# Editing a minibinder against a Bacteroidota tetratricopeptide repeat protein

The target was a tetratricopeptide repeat protein from Bacteroidota, possibly a single domain of it.

Target sequence: MKSSIQILALTALQLMFIHSFAQDWQYYDSLSVQNQLNNEWDAAIENAEKALQLVEEKFGVNDTTYANACYVLGLIYRKIGDYKLAKEYYSKTKVIRENLLGKENHSYAEICNGLALLN

Starting binder: MSEEEKARRLGEAAAELVEELDKEGVLSEEIAKRWGERVRKIGEEEKLSPSFTAPTFFIFLVKAGQERAAERGDPELANRIYEFAKSLALKLLD

A model of the two together, with the target as the first chain:
């Protein structure tokens, strides 16, 4: 159970933090992280999808930032129990990280472990 | 105000972690586990709820990374620390 003082202080810090970002996609990306930490799953999906859209528009799909945005959605769907969607987003992440970073990269190992844990 | 003062240890921890991540260049599983446990313990000792502790540490870590990047004139460091902070925060959910 959260105290009223802690909720108020966190809200003020979140507002200051959110307004500090220079890039629009990081605004939504950070909101989705904070939503997850607060168990606000519908908002987490909405903000993560908006971040993914903006990252695609700015960087394209063959980009590690796009792969990271896919990974965030995979994590969200895994946490809420939609393992089919989680696997779809993890698989997108894996392909992009393999192509751009290679199989010896720690980020590739990360997503391989994530896919294994879904099975 | 009192909650912000209790979070001082979290801010100090964030600064220490940024220095370690700057040196190491990666967020290893070992670093993530060790620092996740330290953050949780700080929250318990300062009587902070988990729903305050984790988001506050995420914010402090990102801000500490921005400060270190500015000190070094290395804006790419800020991006690396942001991704590390995000990864750590999400691992604390599991």
């Amino acid at each position: 159970m959260k105290s009223s003082i802690q909720i108020l202080a966190l809200t003020a810090l979140q507002l200051m933090f959110i307004h500090s970002f220079a890039q629009d996609w990081q605004y939504y990306d950070s909101l989705s992280v904070q939503n997850q930490l607060n168990n606000e799953w519908d908002a987490a999906i909405e903000n993560a999808e908006k971040a993914l859209q903006l990252v695609e528009e700015k960087f394209g799909v063959n980009d590690t930032t796009y792969a990271n945005a896919c990974y965030v959605l995979g994590l969200i769907y895994r946490k809420i129990g939609d393992y089919k969607l989680a696997k779809e987003y993890y698989s997108k992440t894996k392909v992009i990280r393999e192509n751009l970073l290679g199989k010896e990269n720690h980020s590739y190992a990360e997503i391989c472990n994530g896919l294994a844990l879904l099975n | 105000m009192s909650e912000e003062e209790k979070a001082r240890r979290l801010g100090e921890a964030a600064a220490e972690l940024v220095e370690e991540l700057d040196k190491e260049g990666v967020l290893s599983e070992e670093i993530a586990k060790r620092w996740g446990e330290r953050v949780r313990k700080i929250g318990e000792e300062e009587k902070l709820s988990p729903s305050f502790t984790a988001p506050t540490f995420f914010i402090f870590l990102v801000k500490a990374g921005q400060e270190r990047a500015a000190e070094r004139g290395d804006p790419e460091l800020a991006n690396r620390i942001y991704e590390f902070a995000k990864s750590l925060a999400l691992k604390l959910l599991d």

All structures and binding changes here were computed, not measured, with each outcome reflecting how a prediction rated that variant's interface.

## Round 1

The pair p.Glu3Thr/p.Val26Ser was predicted to bind far worse than the starting design and was dropped. Binder Glu3, in helix 1, had rested against target Ile5, while loop residue Val26 had no consistent partner. The variant could not be placed reliably on the target, a loss these sparse contacts did not explain.

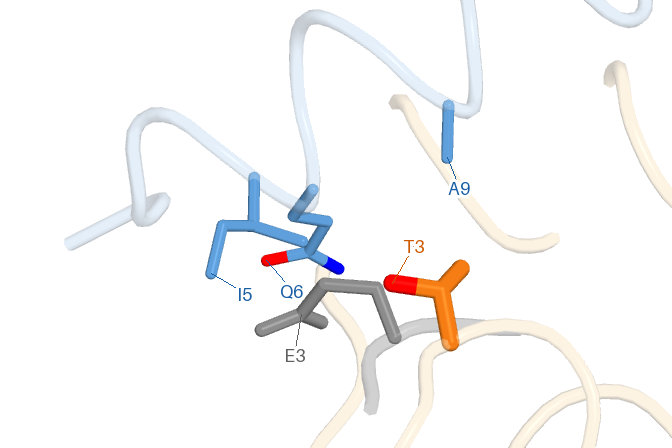
The p.Glu3Thr edit near target Ile5, Gln6 and Ala9, with the old side chain gray, the new one orange and target residues blue. Each close-up shows one of several predicted models, with close polar atoms joined by dashes; only those that persist from model to model count as bonds in the text.

## Round 2

With p.Pro55Gln, the modelled interaction got stronger, making this the best design so far. In binder helix 3, proline had lain against target Leu10 and Leu37. Glutamine kept the Leu37 contact and hydrogen-bonded to target Asn38, which proline's side chain cannot do. Binder Ser51 also gained a hydrogen bond to the backbone of target Leu37. These additions probably outweighed the loss of binder Leu93's backbone bond to target Lys79.

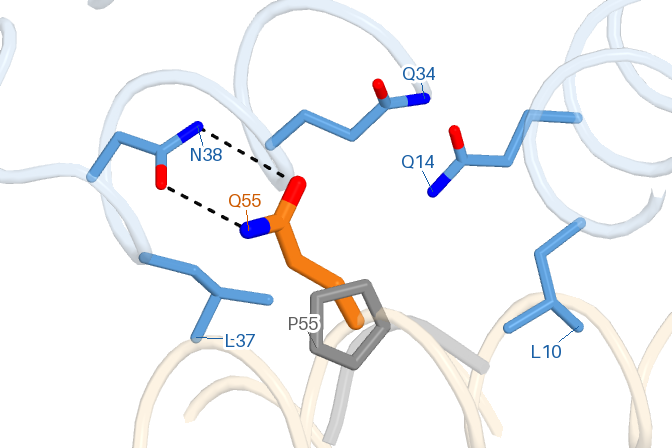
The p.Pro55Gln edit with target Leu10, Gln34, Leu37 and Asn38.

## Round 3

The edit p.Ile59Leu left predicted binding about the same and was not kept. Like isoleucine, leucine at this helix 3 position touched target Gln14 and Phe17, and it also reached Leu13. Binder Phe58, however, lost contact with target Phe17. The largely hydrophobic patch seemed to accept either isomer.

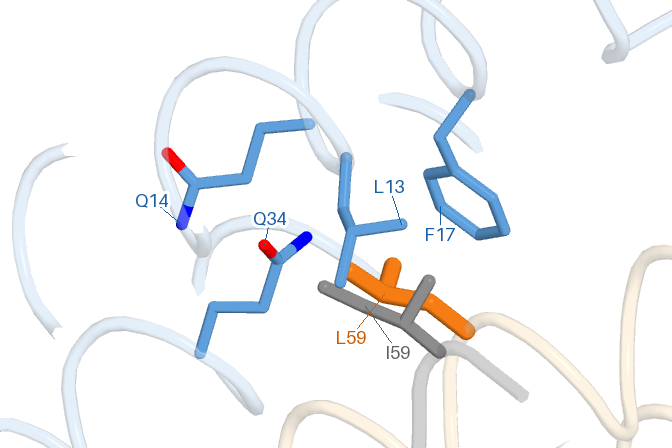
The p.Ile59Leu edit with target Leu13, Gln14 and Phe17.

## Round 4

The combination p.Glu3Gln/p.Glu83Leu/p.Ser87Tyr came out far behind in the prediction and was discarded. Binder Glu3 had touched target Gln6. In helix 4, Glu83 had hydrogen-bonded to target Asn68 despite sitting near the like-charged Asp29, and Ser87 had grazed target Glu110. Leucine removed the repulsion but could not make the bond, and tyrosine added bulk. With no dependable pose, the cause remained uncertain.

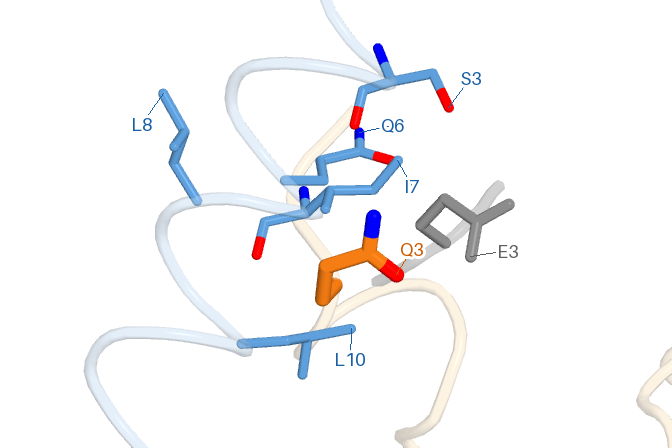
The p.Glu3Gln edit, overlaid on the earlier pose, near target Gln6, Ile7 and Leu10.

## Round 5

Predicted binding fell sharply with p.Glu29Ile/p.Tyr82Arg, and neither edit was retained. Binder position 29, in helix 2, had no regular target contact before or after. Tyr82, in helix 4, had nestled among target Phe21, Trp25, Gln26 and Asp29, hydrogen-bonding to Asp29 and the Ser30 backbone. Arginine formed a salt bridge with Asp29 but lost Phe21. The pose shifted, and binder Phe58 and Val62 left target Phe17, suggesting that a new charge pair was poor compensation for aromatic packing.

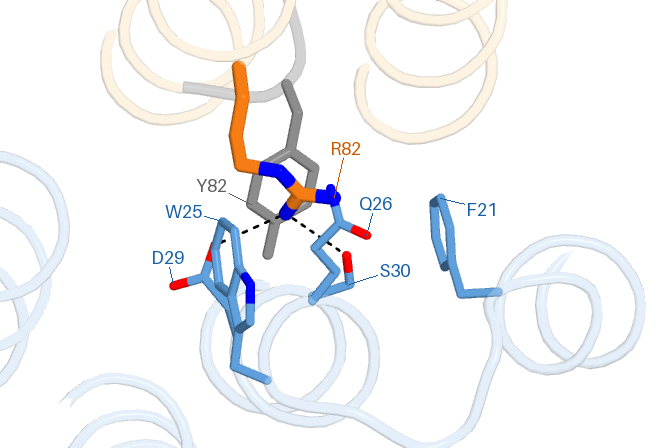
The p.Tyr82Arg edit with target Phe21, Trp25, Gln26, Asp29 and Ser30.

## Round 6

The double edit p.Phe58Met/p.Ile59Gln was predicted to diminish binding and was set aside. Binder Phe58 had spanned target Phe17, Ser30 and Val33, whereas methionine reached only Val33. Glutamine at 59 kept target Phe17 but lost Gln14. Trading a broad ring and a branched hydrophobe for flexible chains probably loosened the packing of helix 3.

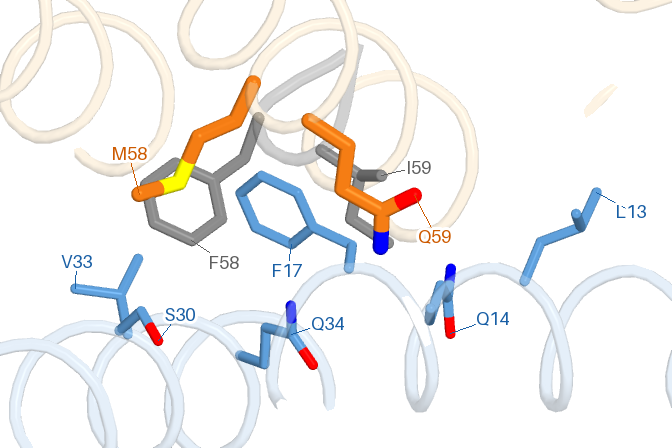
The p.Phe58Met/p.Ile59Gln edits with target Gln14, Phe17, Ser30 and Val33.

## Round 7

The variant p.Val62Arg/p.Lys86Asn/p.Asp94Gln was predicted to bind much worse and went no further. No trustworthy pose emerged. Binder Val62 had touched target Phe17, Lys86 had paired with target Asp29 while lying along Val33 and Val72, and the terminal Asp94 had paired with target Arg78 and Lys79. The edits put a charge at a hydrophobic contact and removed the charges behind those salt bridges, and any of these changes could have contributed.

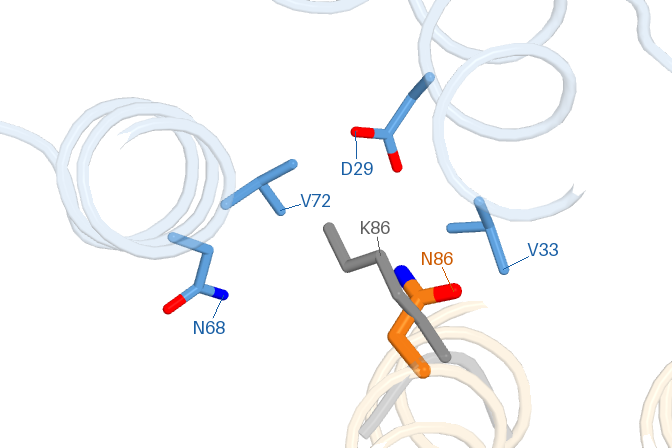
The p.Lys86Asn edit, overlaid on the earlier pose, with target Asp29, Val33 and Val72.

## Round 8

The prediction was essentially unmoved by p.Leu27Asn/p.Lys91Arg, so the best design so far stood. Binder loop position 27 only brushed target His106 with either side chain. In helix 4, Lys91 had formed a salt bridge with target Glu110 that arginine did not maintain, so that bridge appeared dispensable.

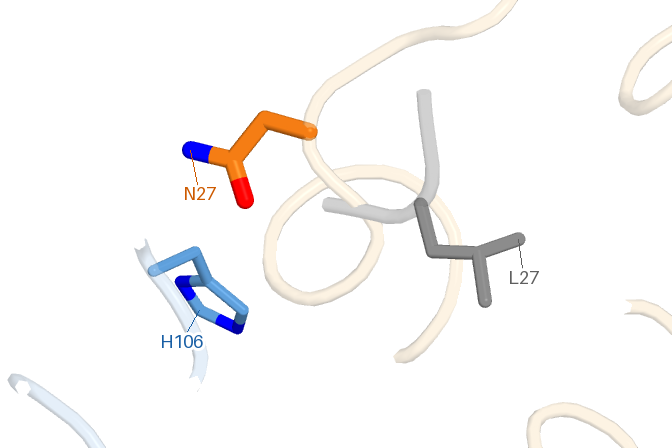
The p.Leu27Asn edit near target His106, with the old binder overlaid on the new pose.

## Round 9

With p.Glu3Tyr/p.Glu4Ser/p.Ser51Asp, the modelled interaction got much weaker, and the edits were dropped. Binder Tyr3 touched target Ile5 as well as Gln6, while position 4 still had no lasting contact. Ser51, in helix 3, had hydrogen-bonded to the backbone of target Leu37. Aspartate, normally unable to donate such a bond, touched target Lys2 instead, and binder Ala54 also lost Leu37. Loosening around target Leu37 was a plausible cause.

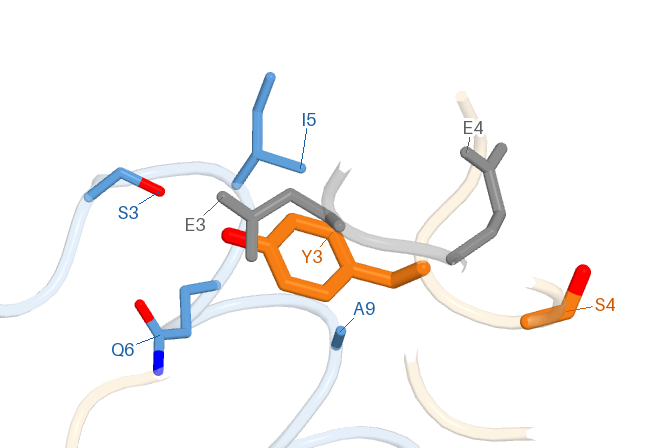
The p.Glu3Tyr/p.Glu4Ser edits near target Ile5, Gln6 and Ala9.

## Round 10

The trio p.Ile59Leu/p.Phe60Leu/p.Val62Ile came out ahead in the prediction and became the best design so far. Binder Leu59 added target Leu13 and Gln34 to its contacts with Gln14 and Phe17. Position 60 gave up target Leu13 and skimmed Phe17, while position 62 moved from Phe17 to a faint contact with Phe21. Since p.Ile59Leu alone had been neutral, the gain probably involved one or both neighbors repacking this hydrophobic stretch of helix 3.

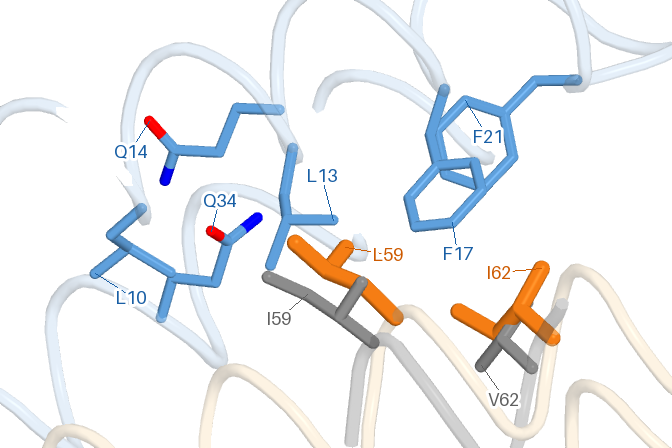
The p.Ile59Leu/p.Val62Ile edits with target Leu13, Gln14, Phe17, Phe21 and Gln34.

## Round 11

The pair p.Ser51Glu/p.Ile62Tyr was predicted to diminish binding greatly and was not adopted. Binder Tyr62 sat more firmly against target Phe21 than isoleucine had. Glu51, though, lost serine's hydrogen bonds to target Asn38 and the Leu37 backbone, and binder Phe58 came away from target Val33 and Gln34. As in round 9, an acid at 51 accompanied a large setback, though neither round isolated it.

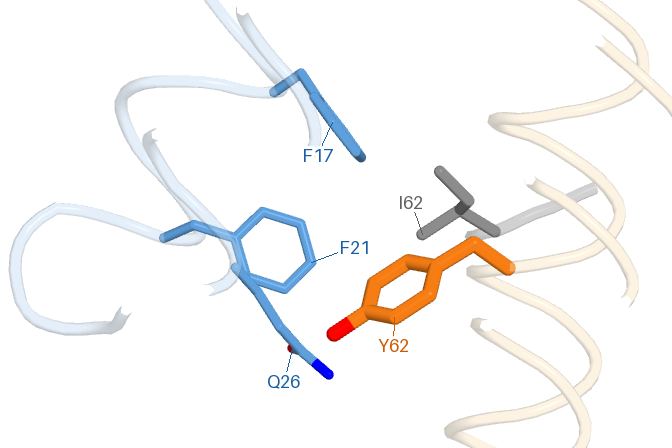
The p.Ile62Tyr edit with target Phe17, Phe21 and Gln26.

## Round 12

The edits p.Gln55Phe/p.Asn79Leu were predicted to boost binding, and both were carried forward. Binder Phe55 gave up glutamine's bond to target Asn38 and its contact with Leu10, but settled among Gln14, Ile18, Ser30, Val33, Gln34 and Leu37. In binder helix 4, position 79 exchanged a hydrogen bond to target Gln26 for leucine packing against Trp25. Burying more nonpolar surface likely repaid the lost bonds, although each edit's share was unknown.

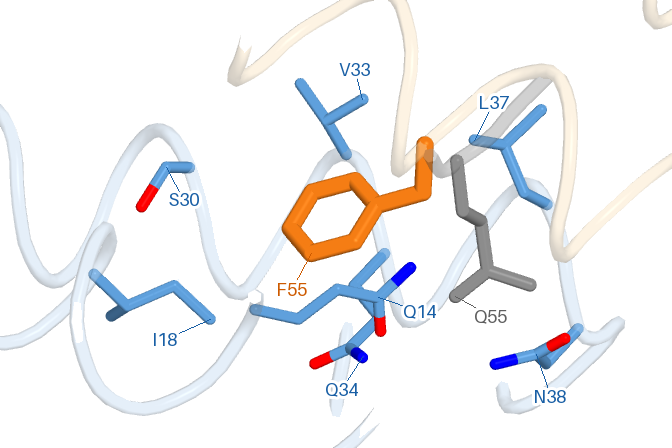
The p.Gln55Phe edit with target Gln14, Ile18, Ser30, Val33, Gln34 and Leu37.

## Round 13

The set p.Phe55Tyr/p.Glu83Gln/p.Lys86Ala fell far behind in the prediction and was abandoned. Its placement on the target was unresolved. Tyrosine added a hydroxyl to the ring enclosed near target Ile18 and Val33, and glutamine altered the binder's partner for target Asn68. Alanine could supply neither the charge that Lys86 had offered target Asp29 nor its long chain against Val33 and Val72. The effects could not be separated.

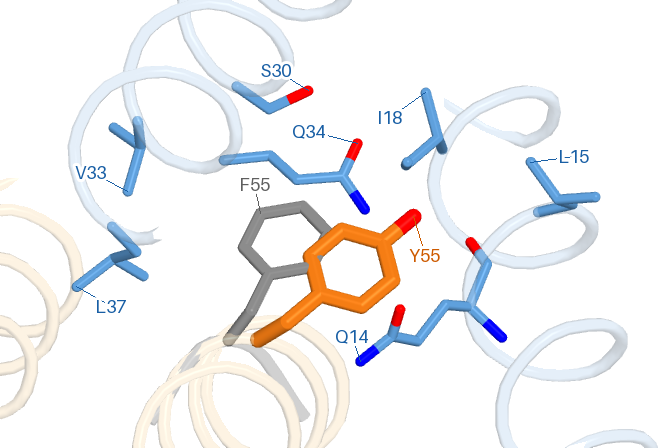
The p.Phe55Tyr edit, overlaid on the earlier pose, with target Gln14, Ile18, Val33 and Leu37.

## Round 14

After p.Leu90Glu/p.Asp94Phe, the modelled interaction was much weaker, so neither edit stayed. Binder Leu90, in helix 4, had leaned on target Gln36, and Asp94 had formed salt bridges with target Arg78 and Lys79. The variant had no reliable pose. Placing a charge at a packing site and a hydrophobic ring beside basic residues may have mismatched both surfaces.

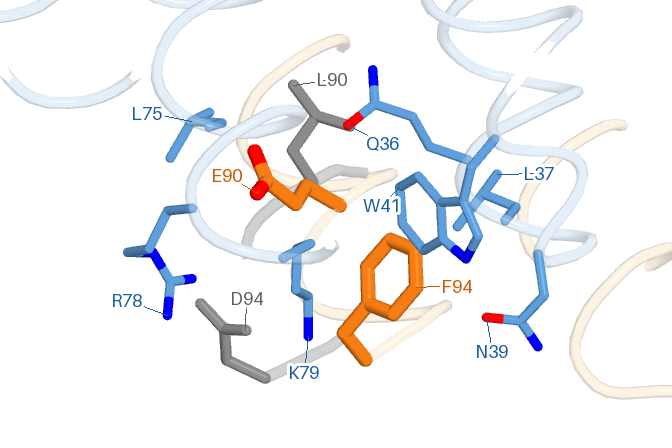
The p.Leu90Glu/p.Asp94Phe edits, overlaid on the earlier pose, with target Gln36, Leu75, Arg78 and Lys79.

## Round 15

The variant p.Phe55Ser/p.Leu79Tyr/p.Tyr82Arg was predicted to bind far worse and was discarded. Serine was too small to fill the space binder Phe55 had occupied between target Ile18 and Leu37. The other edits replaced Leu79 and Tyr82, which had both rested on target Trp25. Disturbing both patches may explain why no convincing pose was found.

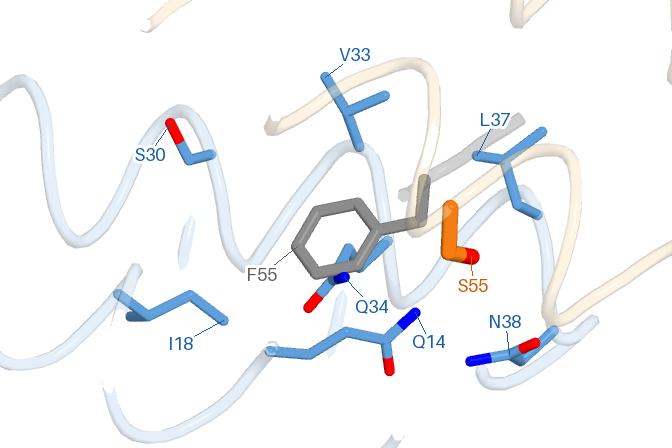
The p.Phe55Ser edit with target Gln14, Ile18, Val33 and Leu37.

## Round 16

The combination p.Glu3Tyr/p.Ser51Asn/p.Leu90His came out behind in the prediction and was not kept. Binder position 3 still touched target Ala9. Asn51 bonded to the backbone of target Leu37 in place of serine's bond to Asn38, and His90 hydrogen-bonded to target Gln36 while reaching Val72 and Leu75. Meanwhile, binder Ala54 lost target Leu37 and binder Lys86 lost target Val33. The new contacts may have come at the expense of neighboring packing.

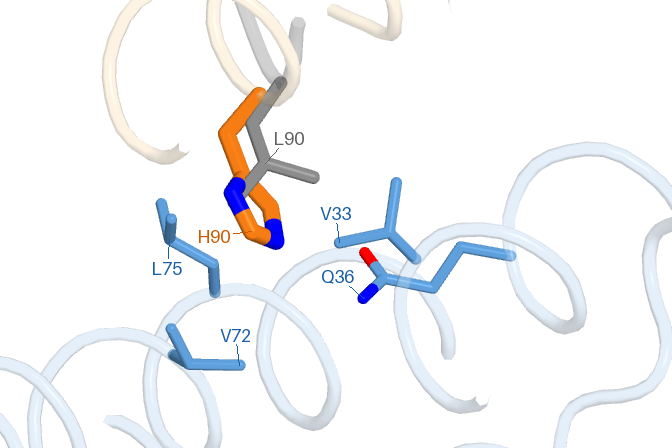
The p.Leu90His edit with target Val33, Gln36, Val72 and Leu75.

## Round 17

Predicted binding held roughly level with p.Glu3Arg/p.Ile62Val/p.Asp94Glu, leaving the best design so far in place. Binder Arg3 kept target Ala9 despite the charge reversal, and Val62 kept target Phe21. Glu94 did not preserve the salt bridges to target Arg78 and Lys79, suggesting that these mattered less than rounds 7 and 14 might have implied.

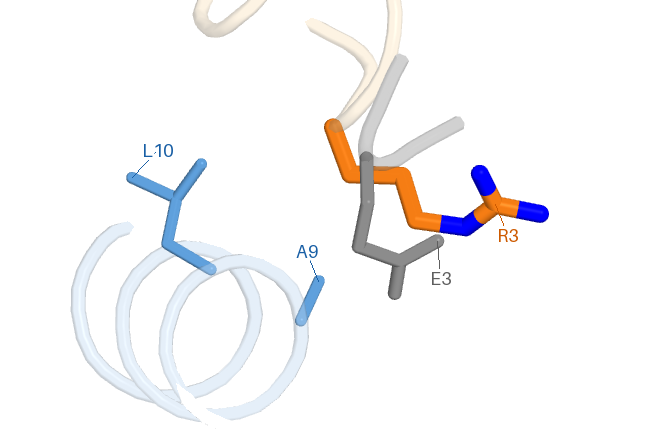
The p.Glu3Arg edit near target Ala9 and Leu10.

## Round 18

The edits p.Lys6Ile/p.Ser87Met/p.Ala89Glu were predicted to weaken binding severely and were dropped. The original binder residues had made only glancing contacts: Lys6 in helix 1 with target Gln6, and, in helix 4, Ser87 with target Glu110 and Ala89 with target Val33 and Leu37. Glutamate may have been too large and charged for that hydrophobic spot, but without a dependable pose this remained conjecture.

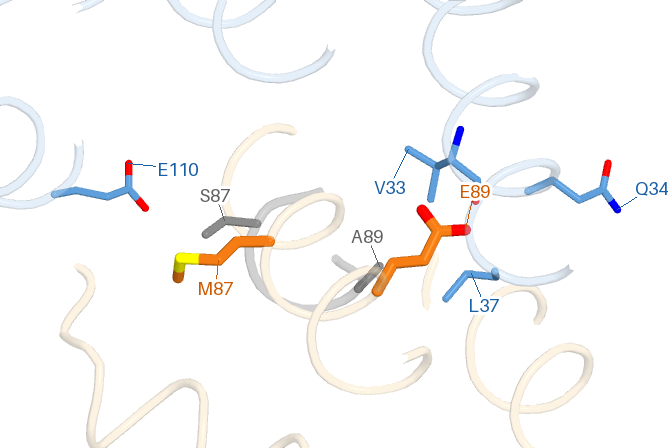
The p.Ser87Met/p.Ala89Glu edits, overlaid on the earlier pose, with target Val33, Leu37 and Glu110.

## The best design and what the target wants

The round 12 design was the best overall. It differed from the start by p.Pro55Phe/p.Ile59Leu/p.Phe60Leu/p.Val62Ile/p.Asn79Leu and was predicted to bind far better, with a confidently modelled interface.

Final binder: MSEEEKARRLGEAAAELVEELDKEGVLSEEIAKRWGERVRKIGEEEKLSPSFTAFTFFLLLIKAGQERAAERGDPELALRIYEFAKSLALKLLD

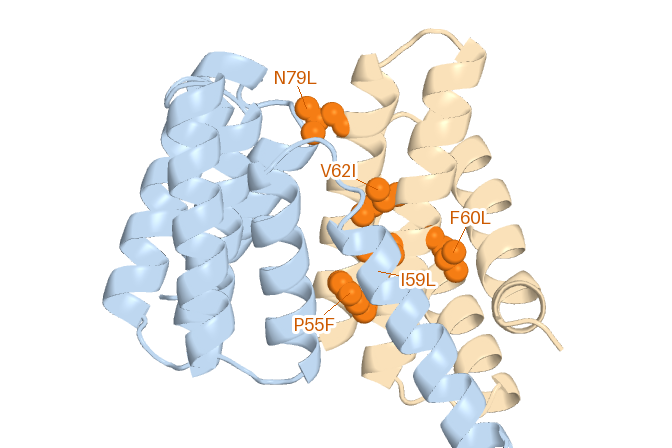
The final complex, with the target pale blue, the binder pale orange and side chains that differ from the start as orange spheres.

The predictions favored a largely hydrophobic face on binder helix 3. Phe55 sat amid target Gln14, Ile18, Val33 and Leu37, flanked by binder Phe52 and Phe58. Aliphatic side chains at binder positions 59, 60 and 62 suited the surface around target Phe17 and Phe21. At 51, they favored a small, neutral serine bonding near target Leu37 and Asn38.

On helix 4, they favored binder Leu79 and Tyr82 against target Trp25, with Tyr82 and Lys86 both engaging target Asp29, and binder Leu90 against target Gln36. The salt bridges from binder positions 91 and 94 looked less important.

The changes to avoid were acids at binder positions 51, 89 and 90, arginine at 62 or 82, serine or tyrosine at 55, flexible or polar replacements at 58 and 59, and shorter, uncharged residues at 86. Each was tested only alongside other edits, so these cautions remained inferences from the predictions.